# A nanobody against 5-formyltetrahydrofolate cyclo-ligase from Priestia

Target: MEEKKVKRNLMKKNLKELSLLERKEMNKEILSRVENTREWKEARTIGITLSLPFEVETRDIIEKAWGEGKRVAVPKCFPQTHKMEFYQLSSFTELETVQFGIEEPLITAEKISKEALDVIFVPGVIFAKNGYRVGFGGGYYDRYLQNYRGKKISIAFHIQIADFVPIEPHDIPVSKIITNQEVLICE

Starting nanobody, numbered sequentially along the chain: QVQLVESGGGLVQAGGSLRLSCAASESISSFDYMGWFRQAPGPEREFVATIDIINGITYYRNSVKGRFTISRDNAKNTVYLQMNNMKPEDTAVYYCAALHVFGITPDDWKSYWGQGTQVTVSS

Folding the sequences together gives this model.
Amino acid sequence: MEEKKVKRNLMKKNLKELSLLERKEMNKEILSRVENTREWKEARTIGITLSLPFEVETRDIIEKAWGEGKRVAVPKCFPQTHKMEFYQLSSFTELETVQFGIEEPLITAEKISKEALDVIFVPGVIFAKNGYRVGFGGGYYDRYLQNYRGKKISIAFHIQIADFVPIEPHDIPVSKIITNQEVLICE
Amino acid sequence: QVQLVESGGGLVQAGGSLRLSCAASESISSFDYMGWFRQAPGPEREFVATIDIINGITYYRNSVKGRFTISRDNAKNTVYLQMNNMKPEDTAVYYCAALHVFGITPDDWKSYWGQGTQVTVSS
Repeated sequence: MEEKKVKRNLMKKNLKELSLLERKEMNKEILSRVENTREWKEARTIGITLSLPFEVETRDIIEKAWGEGKRVAVPKCFPQTHKMEFYQLSSFTELETVQFGIEEPLITAEKISKEALDVIFVPGVIFAKNGYRVGFGGGYYDRYLQNYRGKKISIAFHIQIADFVPIEPHDIPVSKIITNQEVLICE
Repeated sequence: QVQLVESGGGLVQAGGSLRLSCAASESISSFDYMGWFRQAPGPEREFVATIDIINGITYYRNSVKGRFTISRDNAKNTVYLQMNNMKPEDTAVYYCAALHVFGITPDDWKSYWGQGTQVTVSS
């Protein structure tokens, strides 16, 4: 627990040191690789986060999904119950800014069931080549994914890839990690 | 210790303009966000505007969008709020805030707050 927190903080520092030009180029490479996956091409409905400032940019991926006629669902977290739900997003005008640039779906948005999500893009801070990750803490995705049967893919900058991450009994791995340098098939 | 100091508050007539400044005791590039909140008489501070320090993207409460502009000057370690076409409902104590984001939910964040500056809009 404390070890993971130290690793998250160090990785976040490294991510913040990437220049805007580096980020732009890396995000472009990731979008290109996402578009070429079978999981993307076959998905009708995707689950994806609205990225934090230091993360891989997801808004370009969301726009690409809309341009291809896919439904997009974005998560809303409920800290009091430790639950997360996905809500349909048809336009960025359907978001509310909660505070400090955090954007969430409007309360009137349509909830999308986990059975309807063909692919979930699973966020994290550090990713191992075997598909496990150090998440943000709080366990929202590991709880949500417990009975999810669709495809699980992560997107990451190449510097977020590690040889090993600690694995706990209820951790759920992804099958593919897409970086600005490669597509990792996870075992 | 992070310190944030607001200035530029005061009295303005409806339709007028004010510019608030927030000086930080350390480089603002160390934060993820900086922004402005306000509190009128009543229990809750409300979000006004935020700037993403990394990307420069700005966010606004709907009621101030188009009238208020948040900006930054990294060299002066200062964030500004330009308030135009002010209305009596903008009357409040305005607080500067800075944020380190460590996770998805606010429980994982660390925030720093200024002491506030009074803004009064006369009708």

All structures and binding effects here were computed rather than measured, and they may be mistaken.

## CDR3 and CDR2 around target L52, P53 and Y140

The first candidate carried V101->Y and T105->E in CDR3. V101 had a backbone hydrogen bond to target K12 and lay against target L52, while T105 rested on target P79 and Y140. There was reason to expect weaker binding than with the starting design, which remained the running best. The candidate could not be placed reliably on the target, leaving open whether the added bulk or charge was responsible.

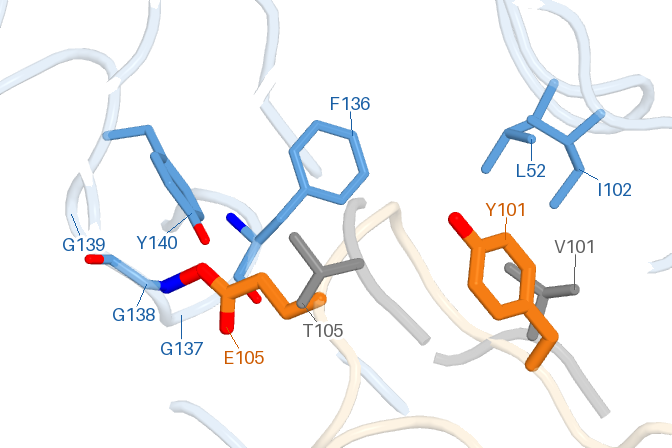
T105->E and V101->Y near target L52, I102 and Y140, with old side chains gray, new ones orange and target residues blue. Each close-up shows one of several predicted models, with close polar atoms joined by dashes; the text goes by what most predictions agree on, which may be fewer bonds.

The next candidate combined I54->V and N55->L in CDR2 with T105->G and D107->E in CDR3. I54 touched target K16 and P53, N55 grazed target L20, R23 and P53, and D107 only just reached target P79, which T105 also contacted. Following these substitutions, the target was predicted to be bound better, and this became the running best. V54 kept the old contacts, and L55 settled on target P53. G105 made little contact, but E107 lay against target P79 and Y140 and hydrogen-bonded to the latter. Binder S29, P106 and W109 also gained contacts. Glutamate's longer reach and leucine's nonpolar surface may both have helped.

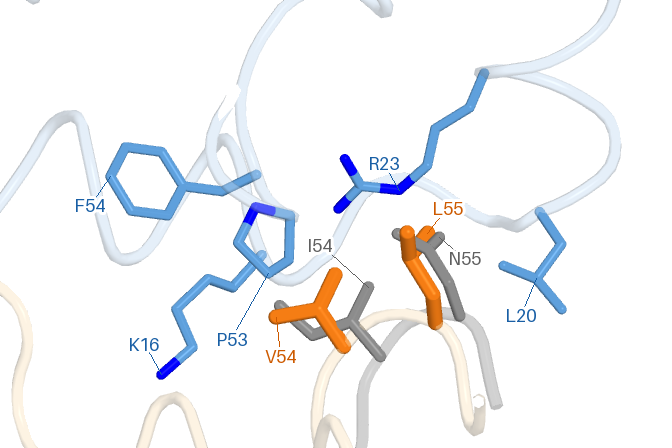
I54->V and N55->L near target K16, L20, R23 and P53.

T50->W and V54->I followed in CDR2, where T50 sat against target F100 and V54 against target K16 and P53. The predicted affinity showed a steep decline from the running best, and the pair was dropped. No dependable pose emerged. Since the starting design had accommodated I54, the bulky tryptophan was the likelier cause.

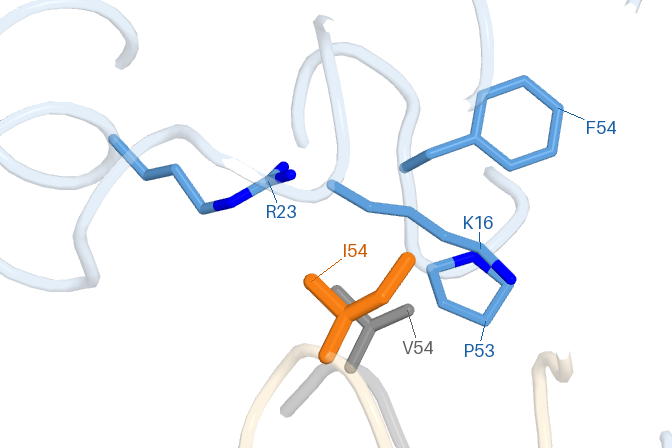
V54->I near target K16, R23, P53 and F54.

V101->T and E107->K altered the CDR3 residues contacting target K12 and L52, and target P79 and Y140, respectively. According to the structural model, they greatly decreased binding and were not kept. The pose was uncertain. Threonine put a hydroxyl into a nonpolar contact, and lysine could not accept a hydrogen bond as glutamate could, so either might have been costly.

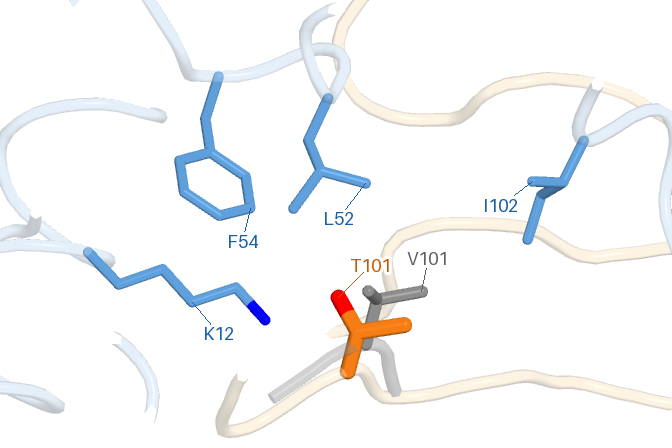
V101->T overlaid on the earlier design's pose, near target K12, L52 and I102.

## The target's F100 and its loop at F136 to G138

The next candidate introduced S29->K in CDR1 and D108->F in CDR3. The backbone of S29 hydrogen-bonded to target K16, and D108 skimmed target G137 and G138. With these substitutions, the predicted affinity rose, giving a new running best. K29 kept the backbone bond, while F108 lay against both glycines. Glycines leave the backbone exposed to a flat ring, a plausible source of the gain, although F108 was not tested alone.

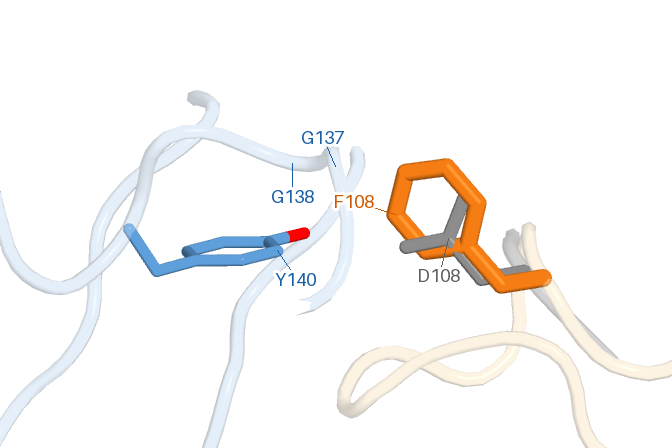
D108->F near target G137, G138 and Y140.

T50->Y and L55->I came next in CDR2. T50 now both touched target F100 and hydrogen-bonded to its backbone, and L55 rested on target P53. Modelled binding was far down against the running best, which stood. No trustworthy pose was found. Like tryptophan, tyrosine may have been too large at position 50, but the isoleucine could also have contributed.

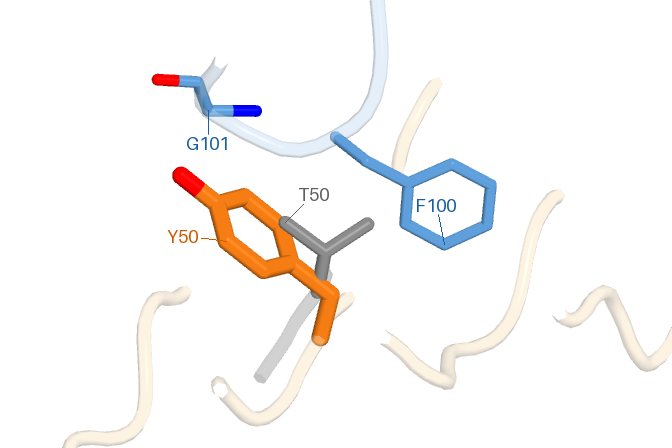
T50->Y near target F100 and G101.

Another candidate made S30->W and G35->W in CDR1, with G103->Y and W109->Y in CDR3. S30 had a backbone bond to target K16, G35 and G103 lightly touched target F100 and F136 respectively, and W109 covered target V98, Q99 and I102. Much weaker binding was expected, and the set was discarded. Without a reliable pose, crowding from aromatic rings replacing very small residues was only a guess.

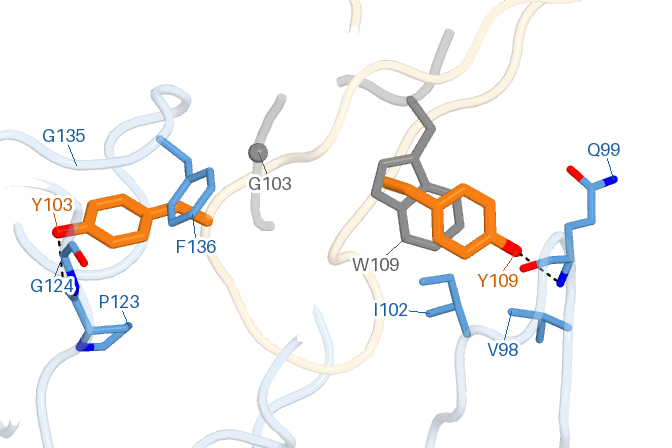
W109->Y and G103->Y near target V98, Q99, I102 and F136.

I53->M in CDR2 was paired with I104->T in CDR3. I53 had no consistent target contact, whereas I104 lay against target C77, F136 and Y141. Following these substitutions, the target was predicted to be bound better, and both entered the running best. M53 also made no lasting contact, and T104 touched target Y140 instead. Binder V54 gained target F54, while V101 lost target L52. These contacts did not readily explain the gain.

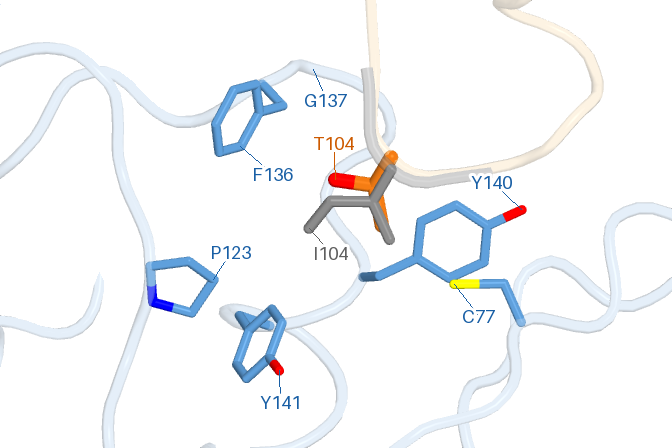
I104->T near target C77, F136, Y140 and Y141.

F31->W, T50->E, L99->P and G103->S spanned all the binder's CDRs. F31 had a backbone bond to target K16, T50 and L99 both contacted target F100, and G103 brushed target F136. Predicted affinity declined sharply, so the running best was retained. The pose could not be established. A charge beside the target's F100 ring and a proline constraining CDR3 were both plausible liabilities.

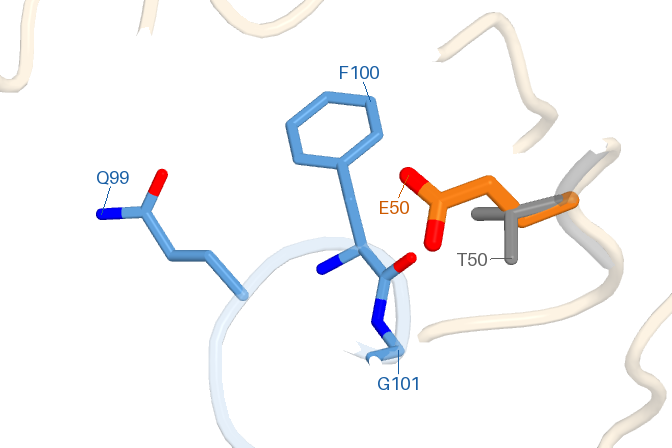
T50->E overlaid on the earlier design's pose, near target Q99, F100 and G101.

V101->I and G103->D were then tried in CDR3. V101 held its backbone bond to target K12, and G103 had only a glancing contact with target F136. According to the structural model, binding was about unaffected, and the running best stayed. I101 kept the bond and reached target L52. D103 touched target F136 and G137 and hydrogen-bonded to the backbone of target G137 and G138, but binder F108 lost G137. That loss, or the cost of stripping water from aspartate, may have cancelled the new bonds.

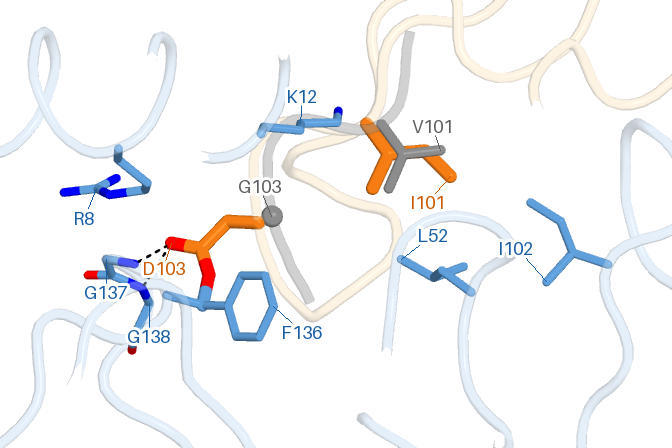
V101->I and G103->D near target K12, L52, F136, G137 and G138.

## The pocket by target F136 and Y141, and its surroundings

The next CDR3 pair was H100->Q and T104->L. H100 made no persistent target contact, and T104 touched target Y140. With these substitutions, the predicted affinity rose, and the candidate became the running best. Q100 likewise had no steady partner, but L104 nestled against target F136 and Y141. Binder Y59 gained a hydrogen bond to target T97, and V101 regained target L52. Leucine probably suited the aromatic pocket in shape as well as hydrophobicity, since the equally nonpolar isoleucine had given way to threonine, though no change here was isolated.

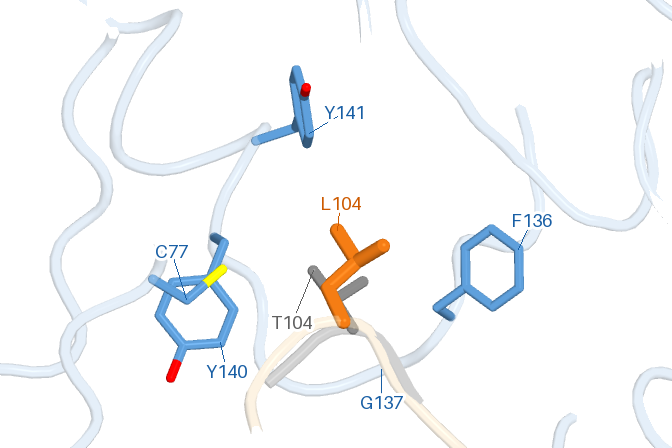
T104->L near target C77, F136, Y140 and Y141.

F31->Y, Y59->T, L99->D and L104->K came together. F31 bonded through its backbone to target K16, and Y59 touched target T97 and G101 and hydrogen-bonded to T97. L99 lay on target F100, and L104 on target F136 and Y141. Computed binding was far down, and none was kept. Y31 and D99 preserved their contacts, but T59 lost its hold. K104 turned toward target T49 and L52 and formed a salt bridge with target E55, and binder S111 bonded to target Q99. These gains apparently could not offset the lost packing and the charges placed in nonpolar surroundings.

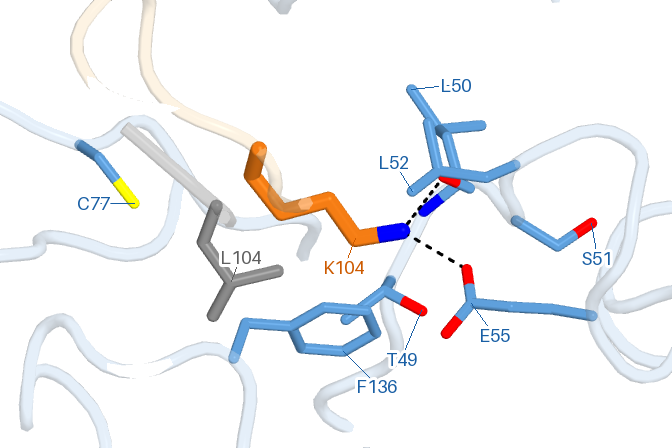
L104->K near target T49, L52, E55 and F136.

T50->V and L104->F changed the residue bonded to the target's F100 backbone and the one against target F136 and Y141. There was reason to expect weaker binding, so the running best held. F104 kept both partners and added target T49, P75, C77 and M84. V50 still touched target F100 but had no hydroxyl for the bond, and binder Y59 lost target T97. The missing bonds may have outweighed the wider packing, or the ring may have fitted too tightly.

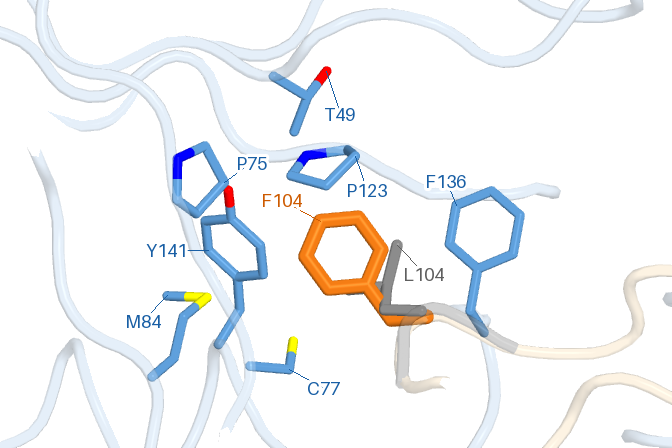
L104->F near target T49, P75, C77, M84, F136 and Y141.

L99->F and F108->R replaced CDR3 residues lying on target F100 and on target G137 and G138, respectively. Following this pair, the target was predicted to be bound far worse, and it was set aside. F99 still touched target F100, but R108 left the glycines and sat close to target R8, suggesting charge repulsion. Binder W109 gained target F100, while Y33 lost it, V54 lost target F54, and Y59 lost its bond to target T97.

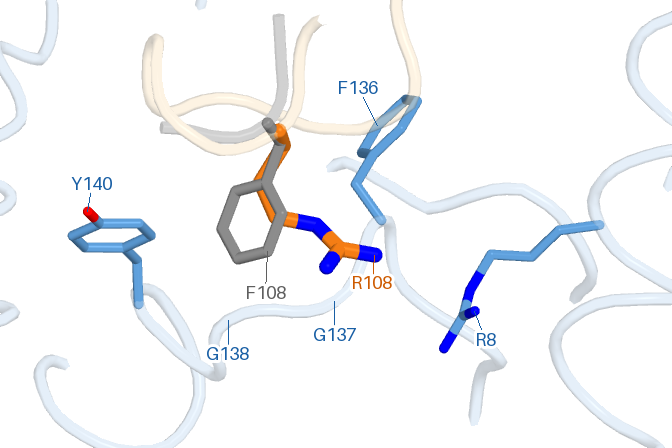
F108->R near target R8, G137, G138 and Y140.

## The target's K12 to R23 helix and P53 loop

V54->L and L55->I were made in CDR2, where V54 touched target K16, P53 and F54, and L55 touched target P53. Predicted affinity showed a large decline, leaving the running best unchanged. L54 added target R23 to the old contacts, and I55 moved from target P53 to L20. Binder T50 lost its bond to target F100, and Y59 lost target T97. The altered shapes may have displaced CDR2 as a whole.

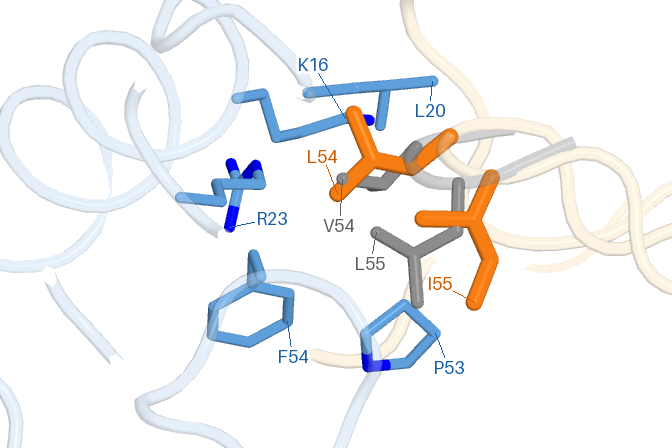
V54->L and L55->I near target K16, L20, R23, P53 and F54.

In CDR1, F31->N and Y33->K replaced a residue backbone-bonded to target K16 and a ring touching target P53, F100 and I102. According to the structural model, binding decreased greatly, and the pair was not adopted. N31 only grazed target K16, and K33 lost target P53. Binder K29 lost its bond to target K16, D32 its salt bridge to target K12, and V54 its contact with target F54. The rings may have been holding CDR1 in position.

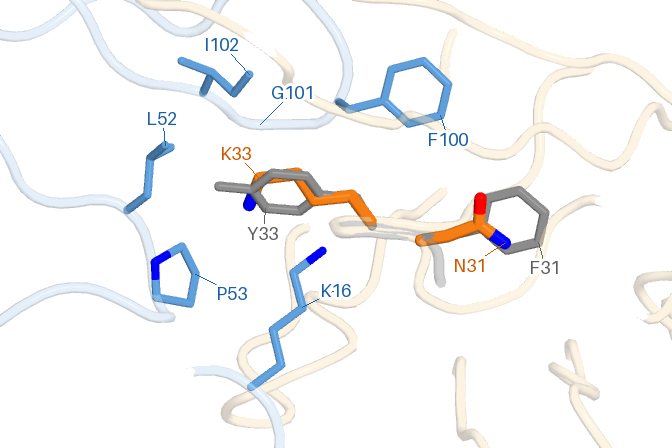
Y33->K and F31->N near target K16, P53, F100 and I102.

L55->N and V101->A changed the CDR2 residue on target P53 and the CDR3 residue contacting target K12 and L52. With these substitutions, the predicted affinity fell, and the running best remained. A101 kept both contacts, and N55 hydrogen-bonded to target R23 and the target's P53 backbone. Binder Y33 gained target G101, and V54 traded target F54 for R23, but Y59 lost target T97. The new polar bonds apparently did not make up for the lost packing.

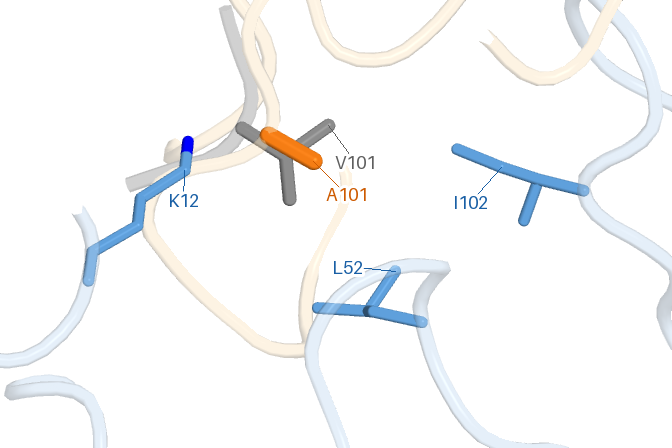
V101->A near target K12, L52 and I102.

## What the target favors in a binder

The overall best design was the candidate that introduced H100->Q and T104->L: QVQLVESGGGLVQAGGSLRLSCAASESIKSFDYMGWFRQAPGPEREFVATIDMVLGITYYRNSVKGRFTISRDNAKNTVYLQMNNMKPEDTAVYYCAALQVFGLGPEFWKSYWGQGTQVTVSS

Relative to the start, it carried S29->K, I53->M, I54->V, N55->L, H100->Q, I104->L, T105->G, D107->E and D108->F. It was predicted to bind far better, with moderate confidence in the modelled interface.

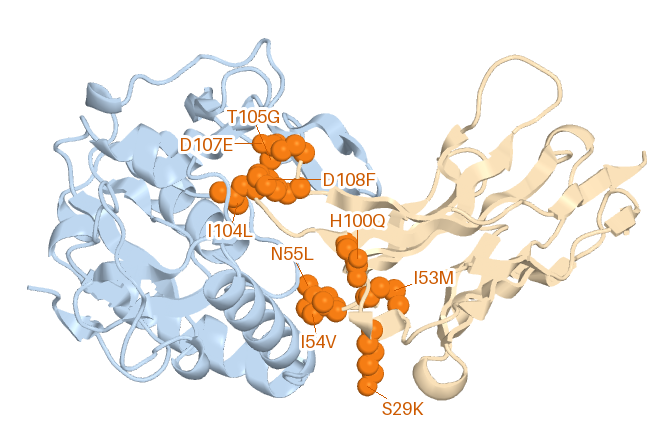
The final complex, with the target pale blue, the binder pale orange and side chains differing from the start as orange spheres.

Because substitutions came in groups, preferences at single positions remained inferences. The predictions favored surrounding target F100 with binder Y33, F37, A97, L99 and a small, hydrogen-bonding T50, with Y59 reaching target T97 and W109 covering target V98 and I102. At the target's K12 and K16, they favored an acidic binder D32 and backbone bonds from positions 29, 31 and 101, with a ring at 31 and valine or isoleucine at 101. Target P53 suited the binder's nonpolar V54 and L55. Further along CDR3, the predictions favored leucine at 104 for target F136 and Y141, glutamate at 107 for target Y140, and a flat ring at 108 over target G137 and G138.

The predictions disfavored candidates that replaced binder T50 or L55, changed L99, or put positive charge at binder positions 33, 104, 107 or 108. They also gave little reason to add hydrogen bonds or salt bridges at the expense of existing packing.